The target was a HIT family protein from *Streptomyces coryli*, of which the sequence shown may be a single domain: MTACVFCSIAAGHTPAEIVREWPDALAIRPRSGGVNAGHLLVLPRTHVQDAGDNLEVTAAVMRRAAELLAEHPAANLITSKGAEATQTVYHLHVHVVPRQADDGLPLPWTPQHAARNGA
The starting design was an antibody Fv with a heavy chain (HC) and a light chain (LC), each numbered sequentially: VH: EVQLVESGAEVKKPGSSVKVSCMASGGNFRDLIISWVRQAPGQGLEWMGGIIPLSGIANYAQKFQGRVTITADASTSTVYMELSSLRSEDTAVYYCARLNWDIVGDRLVVSLDVWGQGTTVTVSS VL: QSALTQPASLSGSPGQSITISCSGSSSDIIRYHPVSWYQQHPGKAPKLIIYDDSKRPSGVSDRLSGSKSGTTASLTISGLQAEDEADYYCSSSEDLGNTVFGGGTKLTVL

Modelled complex:
């Protein structure tokens, strides 16, 4: 067992709001509510670092994320690999982010303010 | 509100062991993650390790690997830290602290937001 | 020594502002992971004053602010008061089982 927070949640050792369960994955709600009310994280029970680590695990996780995506008229699926892509939890997870007109959530191609000073 | 109360001061001889307790109250023990942090006289804070009490799974700083054991007893809502093969350099105040965590965007946010009062351990011949 | 570097001591006069820096010997941890700050008065346990780089827990004065630029985190205390005289520690964690602290800064208010 590592100190991975998602491994601990999947094993039932750390409480989380579990919205859906599958034999191979679970969907949780972020503790502070995420970026909006419908934001969920879909993660495999198997510890892999990112979507490039084990393609079979990724395919299973993406299937489950797509099931949740299908429940929304508009949503994004987002997963990150590496610190430069903002990943800080190295257990594969897929953000399911429902979208609405004028919700203010940026994507790489949306018009928004230029990058601020160093983050 | 979670409170952490530690056991009393200890005086130990070199080569012996010490076991400090940290009793949690005012919250749900199954939700806790506890870290142990020590502070030698006039020195800074040093993370020793931590435990997820519900599972009993502990992690240790490499410096203390093999000398420290952290355990939990859910029936008494108490976490223990045992340090063996004591030396004079182990003279310090030993704190337990609650590790709080959240996922904010794609970031894991960790902080030690509740602290015990500290246990002074003196190792002298 | 410490994985995070802070000045050993700083001083300021009442009413001034002062900034305590925190930088990583491995610049990756400060750059990519949230920073927290702790205040410790003599004989007392540390107290969390800043988390997630800049957020204040309930009950912490807005005279205390945190920021981060690149590989350096900063704690700024404005309007210095006598009760700000304490030791200050930065901290960061990569996961639930890997927490590091800075070496600490003794702040004196003259």
């Amino acid at each position: 067992m590592t100190a991975c927070v998602f491994c601990s949640i999947a094993a039932g050792h750390t409480p989380a709001e579990i919205v859906r369960e599958w034999p191979d994955a679970l969907a949780i709600r972020p503790r502070s509510g995420g970026v909006n009310a419908g934001h969920l994280l879909v993660l495999p029970r198997t510890h892999v670092q990112d979507a490039g680590d084990n393609l079979e695990v990724t395919a299973a996780v993406m299937r489950r994320a797509a099931e949740l995506l299908a429940e929304h008229p508009a949503a994004n699926l987002i997963t990150s690999k590496g610190a430069e892509a903002t990943q800080t939890v190295y257990h594969l997870h897929v953000h399911v982010v429902p979208r609405q007109a004028d919700d203010g959530l940026p994507l790489p191609w949306t018009p928004q303010h230029a990058a601020r000073n160093g983050a | 509100e979670v409170q952490l109360v530690e056991s009393g001061a200890e005086v130990k001889k070199p080569g012996s062991s010490v076991k400090v307790s940290c009793m949690a109250s005012g919250g749900n023990f199954r939700d806790l993650i506890i870290s142990w942090v020590r502070q030698a006289p006039g020195q800074g804070l040093e993370w020793m390790g931590g435990i997820i009490p519900l599972s009993g799974i502990a992690n240790y700083a490499q410096k203390f690997q093999g000398r420290v054991t952290i355990t939990a007893d859910a029936s008494t809502s108490t976490v223990y830290m045992e340090l063996s093969s004591l030396r004079s350099e182990d003279t310090a105040v030993y704190y337990c602290a609650r590790l709080n965590w959240d996922i904010v965007g794609d970031r894991l946010v960790v902080s030690l937001d509740v602290w015990g009062q500290g246990t002074t351990v003196t190792v002298s011949s | 020594q410490s994985a995070l570097t802070q000045p050993a001591s700083l001083s300021g006069s009442p009413g001034q502002s002062i900034t305590i820096s925190c930088s990583g010997s491995s610049s990756d941890i400060i750059r990519y992971h949230p920073v927290s700050w702790y205040q410790q008065h003599p004989g007392k346990a540390p107290k969390l004053i800043i988390y997630d780089d800049s957020k204040r827990p309930s009950g912490v004065s807005d005279r205390l602010s945190g920021s981060k630029s690149g590989t350096t985190a900063s704690l700024t205390i404005s309007g210095l008061q006598a009760e700000d005289e304490a030791d200050y520690y930065c901290s960061s964690s990569e996961d639930l089982g890997n927490t590091v602290f800075g070496g600490g800064t003794k702040l004196t208010v003259l």
All structures and binding effects described here were computed; none was measured.

## Design 1: CDR-H2, CDR-H3 and CDR-L3

With HC Leu54→Asp + HC Ile57→Leu + HC Arg107→Asn + LC Asp95→Leu installed, the binder was predicted to prove far inferior, so the starting design remained the running best. There, HC Leu54 and Ile57 had only grazed target His13, HC Arg107 had grazed target Thr88, and LC Asp95 had lain against target Ala3. The new complex could not be modelled reliably, leaving no replacement contacts to read. Exchanging nonpolar Leu54 for a charged residue may have contributed, but the four effects were not separated.

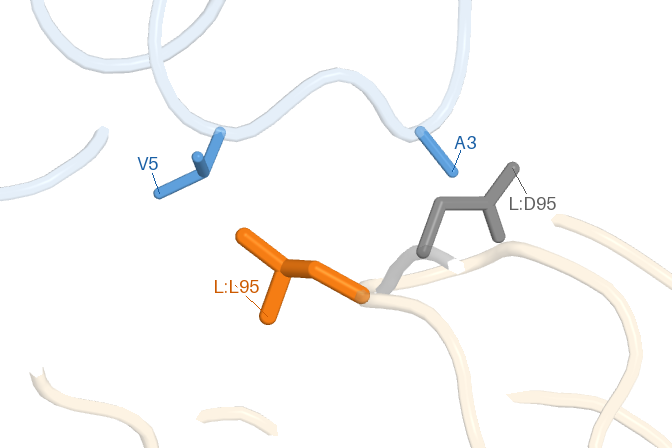
LC Asp95→Leu laid onto the earlier pose, with the old side chain in gray, the new one in orange and target Ala3 and Val5 in blue. Only one of the repeated predictions is pictured each time, with dashes for its possible hydrogen bonds; a bond that most other predictions lack is treated as absent in the text.

## Design 2: CDR-H2, CDR-L1 and CDR-L3

Binding after HC Pro53→Val + LC His33→Tyr + LC Ser93→Ala was predicted to be stronger, and this design became the running best. HC residue 53 and LC residue 93 had no lasting target contact before or after. LC residue 33 rested on target Thr88 in both forms, and the larger ring of Tyr may have served better there. Elsewhere, HC Leu54 gained contact with target Thr14 and Pro15, and HC Ile57 with target His13, while LC Leu96 lost its backbone hydrogen bond and packing at target Ala3.

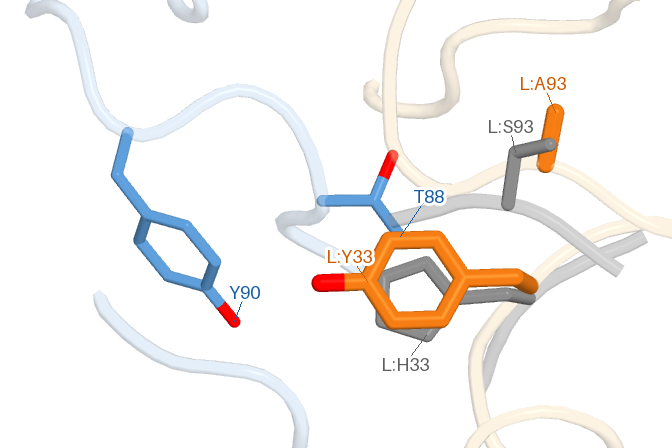
LC His33→Tyr and LC Ser93→Ala, shown with target Thr88 and Tyr90.

## Design 3: CDR-H3 and CDR-L3

Scoring HC Gly105→Tyr + LC Leu96→Met + LC Gly97→Ile suggested much poorer binding to the target, and the running best was retained. HC Gly105 had scarcely met target His95, whereas Tyr105 lay against target Val35. LC residue 96 stayed on target Val5, and LC residue 97 moved from a faint touch on target Met1 to packing on Ala3. The contacts therefore did not explain the loss, although the bulk added at HC Gly105 may have strained the loop.

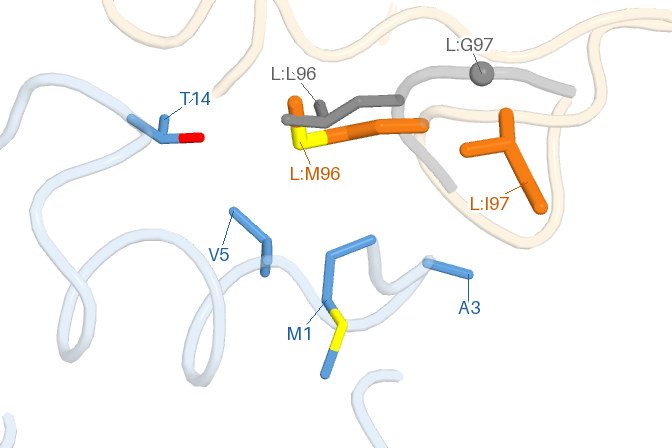
LC Leu96→Met and LC Gly97→Ile, shown with target Met1, Ala3, Val5 and Thr14.

## Design 4: CDR-H3

With HC Trp101→Glu + HC Asp102→Gln, the predicted hold of the binder on the target loosened greatly, and the running best stood. HC Trp101 had covered target Val5, Ile9, Thr14 and Arg31, with a hydrogen bond from its backbone to Arg31. The HC Asp102 side chain had bonded to the backbones of target Arg31 and Ser32, and again to Ser32. No dependable pose remained. Glu lacks the broad aromatic surface of Trp, a plausible though unisolated cause.

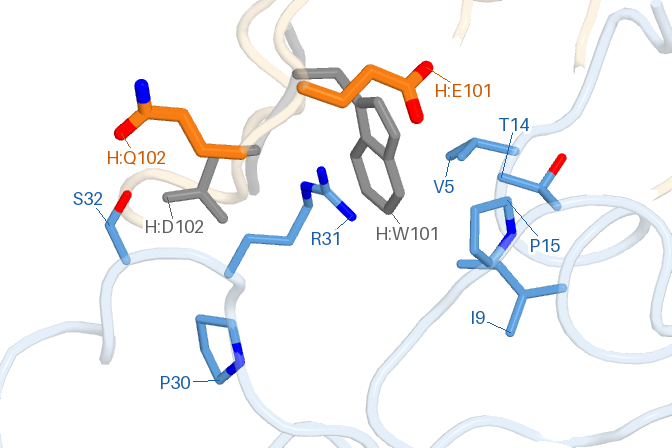
HC Trp101→Glu and HC Asp102→Gln laid onto the earlier pose, with target Val5, Ile9, Thr14, Pro15, Pro30, Arg31 and Ser32.

## Design 5: CDR-H2 and CDR-H3

HC Ile57→Thr + HC Arg107→Lys was predicted to be a regression from the running best, which was kept. HC Ile57 had packed against target His13, while Thr57 made only slight contact with target Thr2. At HC residue 107, firm contact with target Thr88 also became marginal, and HC Leu54 lost target Pro15. The smaller, more polar Thr probably offered less nonpolar surface, but the share of each substitution was unknown.

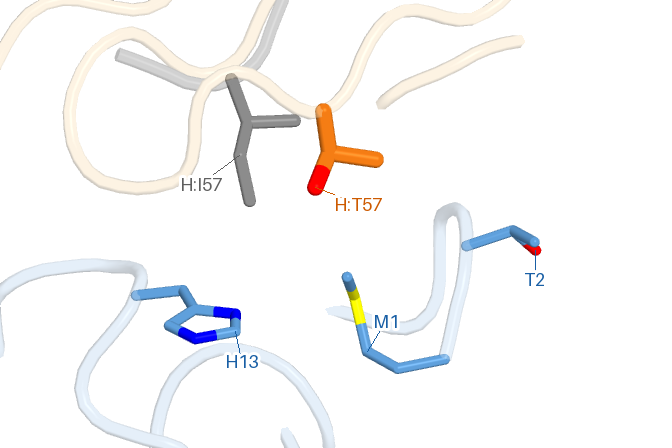
HC Ile57→Thr, shown with target Met1, Thr2 and His13.

## Design 6: CDR-H1, CDR-H2 and CDR-L3

Following HC Asp31→Gly + HC Ser55→Asp + LC Leu96→Phe, the complex with the target was predicted to be far less stable, and the running best was unchanged. HC Asp31 had brushed target Pro15, the HC Ser55 side chain had bonded to the backbone of target His13, and LC Leu96 had packed on target Val5. The model offered no trustworthy new arrangement. The larger, charged Asp55 may have upset a close fit, though any of the three could have mattered.

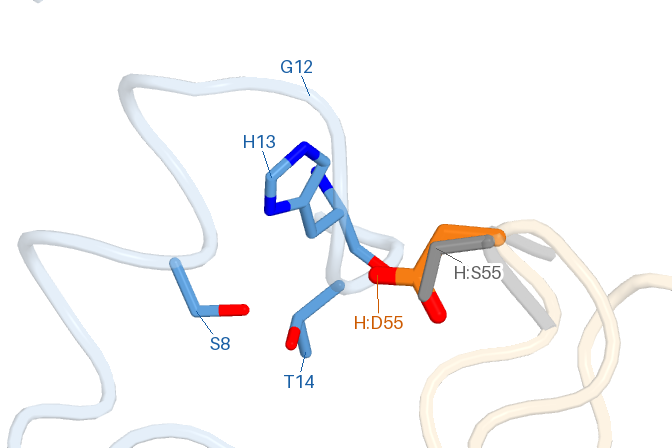
HC Ser55→Asp laid onto the earlier pose, with target Ser8, Gly12, His13 and Thr14.

## Design 7: CDR-H3 and CDR-L1

With HC Asp102→Asn + LC Tyr32→Phe + LC Tyr33→Arg installed, the binder was predicted to prove far inferior, and the running best was kept. Asn102 retained the bonds to the backbones of target Arg31 and Ser32 but lost the additional one to Ser32. Phe32 still covered target Ala83 and Glu84 without Tyr's hydrogen bond to Glu84. Arg33 lost target Thr88, as did HC Arg107. A new salt bridge from LC Arg31 to target Glu84 evidently did not compensate. Loss of negative charge beside target Arg31 may have contributed.

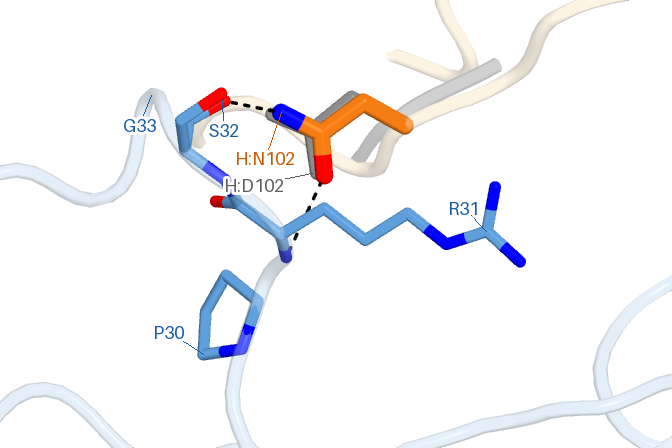
HC Asp102→Asn, shown with target Pro30, Arg31, Ser32 and Gly33.

## Design 8: CDR-H2 and CDR-H3

Binding after HC Gly56→Asp + HC Ser111→Glu was predicted to be stronger, and this design became the running best. Neither position had a lasting target contact before or after substitution, so the contacts gave no explanation for the gain.

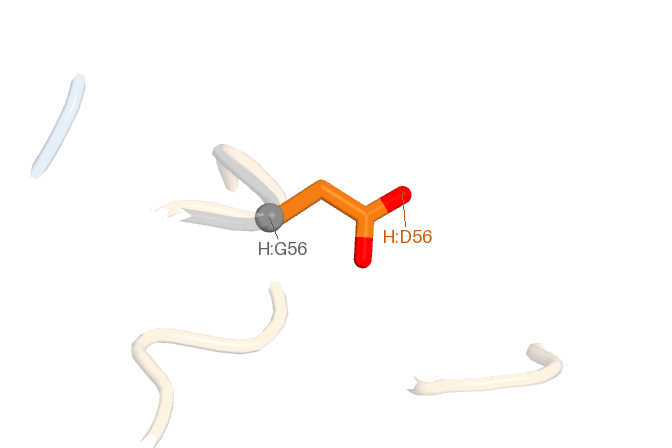
HC Gly56→Asp, with no target residue close enough to be drawn.

## Design 9: CDR-H3

Scoring HC Asp102→Glu + HC Arg107→Glu suggested much poorer binding to the target, and the running best remained in place. Glu102 kept its hydrogen bond to target Ser32 but lost those to the backbones of Arg31 and Ser32, along with packing on Arg31. Glu107 only skimmed target Thr86 and Thr88, where Arg107 had packed on Thr88. HC Ile103 also lost target Leu41, while the HC Asp106 backbone gained a bond to Thr88. Glu preserves the charge of Asp102, but its extra length may have suited the site poorly.

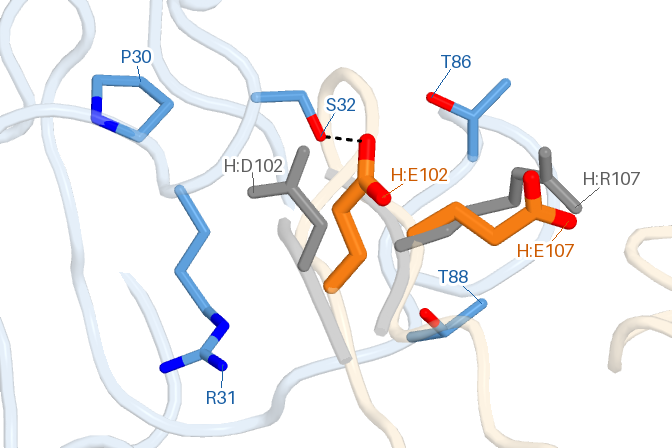
HC Asp102→Glu and HC Arg107→Glu, shown with target Pro30, Arg31, Ser32, Thr86 and Thr88.

## Design 10: CDR-H3 and CDR-L3

With HC Arg107→Val + HC Leu108→Glu + LC Asp95→Thr + LC Gly97→Asn, the predicted hold of the binder on the target loosened greatly, and the running best was not replaced. Yet Val107 still packed on target Thr88, residue 108 kept its backbone bond there, and LC residue 95 still grazed target Ala3. LC residue 97 shifted its faint contact from target Met1 to Ala3. HC Asp102 and Asp106 even gained contacts. The modelled interface did not account for the loss.

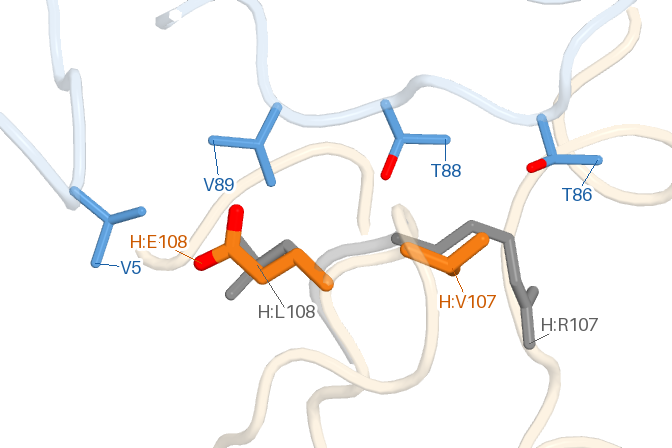
HC Leu108→Glu and HC Arg107→Val, shown with target Val5, Thr86, Thr88 and Val89.

## Design 11: CDR-H2 and CDR-L3

HC Ile57→Leu + LC Gly97→Ser was predicted to bring essentially no change from the running best, which was retained. Leu57 kept the packing on target His13 and added Met1, while Ser97 lost a faint touch on Met1. Leu and Ile are similar in size and both nonpolar, which may explain the near equivalence.

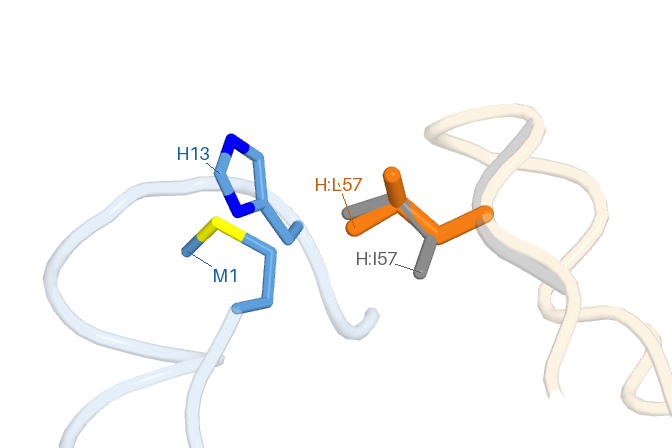
HC Ile57→Leu, shown with target Met1 and His13.

## Design 12: CDR-H2, CDR-H3 and CDR-L1

Following HC Leu54→His + HC Leu108→Phe + LC Tyr33→His, the complex with the target was predicted to be far less stable, and the running best stood. His54 exchanged packing on target Thr14 and Pro15 for contact with His13 and a side-chain bond to the backbone of Gly12. Phe108 added packing on target Val5 and Val89. LC His33 barely reached target Thr88, perhaps because its ring is smaller than Tyr's. HC Ser55, Ile57 and Asp106 each lost a contact, and no single cause could be assigned.

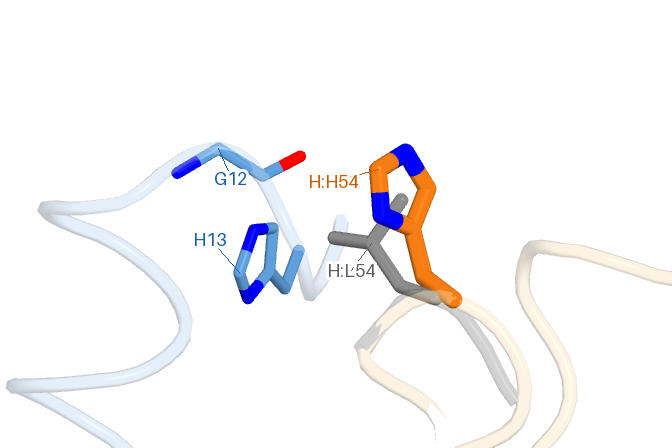
HC Leu54→His, with the old binder laid onto the new pose beside target Gly12 and His13.

## Design 13: CDR-H3 and CDR-L1

With HC Gly105→Arg + HC Asp106→Met + LC Tyr32→Ala installed, the binder was predicted to prove far inferior, and the running best was kept. HC Asp106 had hydrogen-bonded to target Ser80, Thr86, His93 and His95, and LC Tyr32 had packed on target Ala83 and Glu84 while bonding to Glu84. No reliable pose survived. Met cannot replace the hydrogen bonds of an Asp side chain, a likely but unisolated contribution.

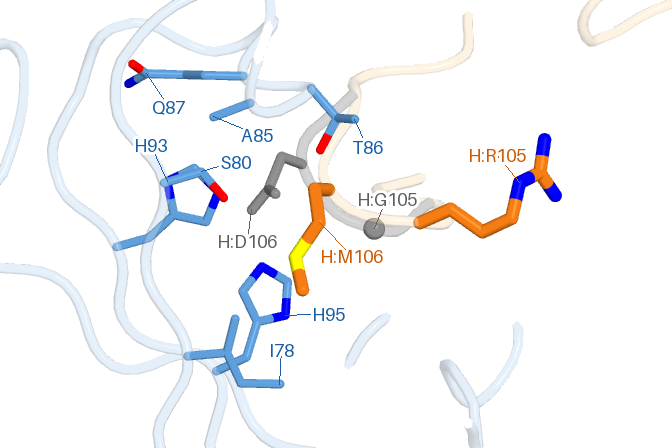
HC Asp106→Met and HC Gly105→Arg, shown with target Ile78, Ser80, Ala85, Thr86, Gln87, His93 and His95.

## Design 14: CDR-H1 and CDR-L1

Binding after HC Asp31→Arg + LC Tyr32→Trp was predicted to be much weaker, and the running best was unchanged. Arg31 packed more firmly on target Pro15 than Asp31 had. Trp32 still covered target Ala83 and Glu84 but lost the hydrogen bond to Glu84, which may have mattered. HC Trp101 also lost its backbone bond to target Arg31.

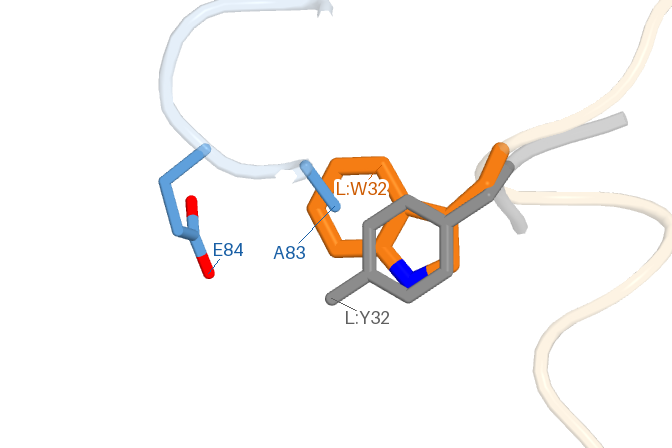
LC Tyr32→Trp, shown with target Ala83 and Glu84.

## Design 15: CDR-H2 and CDR-H3

Scoring HC Ile52→Tyr + HC Leu54→Ile + HC Asn59→Leu + HC Arg107→His suggested better binding to the target, and this design became the running best. Ile52 had packed on target Met1; Tyr52 packed on Ser8 and His13, and its side chain bonded to the backbone of Thr2. Ile54 moved from target Thr14 and Pro15 to His13, Leu59 from Met1 to Thr2 and Ala3, and His107 stayed on Thr88. Tyr52 may have helped by combining aromatic surface with a polar group, but the four effects were not separated.

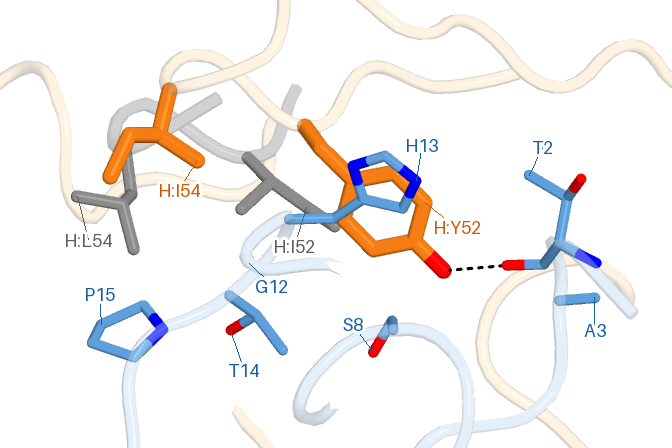
HC Ile52→Tyr and HC Leu54→Ile, shown with target Thr2, Ala3, Ser8, Gly12, His13, Thr14 and Pro15.

## Final design and what the target favored

The last design was the overall best, with a large predicted improvement over the starting design: VH: EVQLVESGAEVKKPGSSVKVSCMASGGNFRDLIISWVRQAPGQGLEWMGGIYVISDIALYAQKFQGRVTITADASTSTVYMELSSLRSEDTAVYYCARLNWDIVGDHLVVELDVWGQGTTVTVSS VL: QSALTQPASLSGSPGQSITISCSGSSSDIIRYYPVSWYQQHPGKAPKLIIYDDSKRPSGVSDRLSGSKSGTTASLTISGLQAEDEADYYCSSAEDLGNTVFGGGTKLTVL

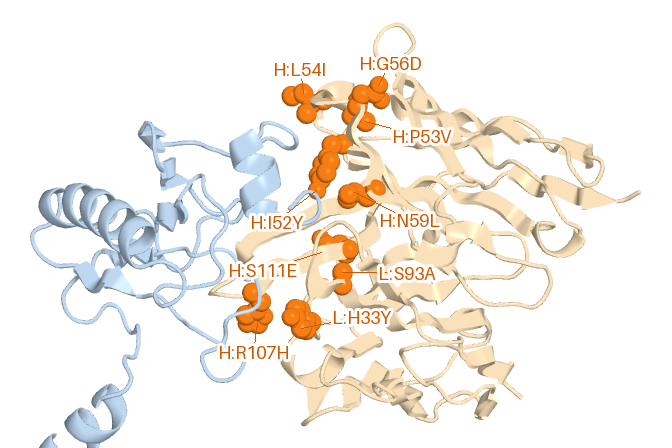
The whole final complex, with the target in pale blue, the binder in pale orange and the side chains changed from the start as orange spheres.

The predictions favored a CDR-H3 that combined aromatic surface with well-placed negative charge. HC Trp101 covered target Val5, Ile9, Thr14 and Arg31, and HC Asp102 and Asp106 supplied hydrogen bonds to the Arg31–Ser32 and Ser80–His95 regions. Asn, Gln and Glu at residue 102 all appeared in designs predicted to be far worse, so neither charge nor length alone seemed sufficient. HC Gly105 was best left small, since Tyr and Arg fared badly there in combination.

In CDR-H2, the predictions favored Tyr52 and nonpolar side chains at residues 54, 57 and 59, facing target Thr2, Ala3 and His13. Leu was tolerated at residue 57; charged or polar replacements at 54 and 57 accompanied losses. Ser55 was best kept.

In CDR-L1, Tyr32 was favored for both packing and its bond to target Glu84, as Phe, Trp and Ala all accompanied large losses. Tyr33 was favored over His or Arg against target Thr88. Most substitutions were tested together, so these preferences remain provisional, and the benefit predicted with HC Asp56 and Glu111 remains unexplained by contacts.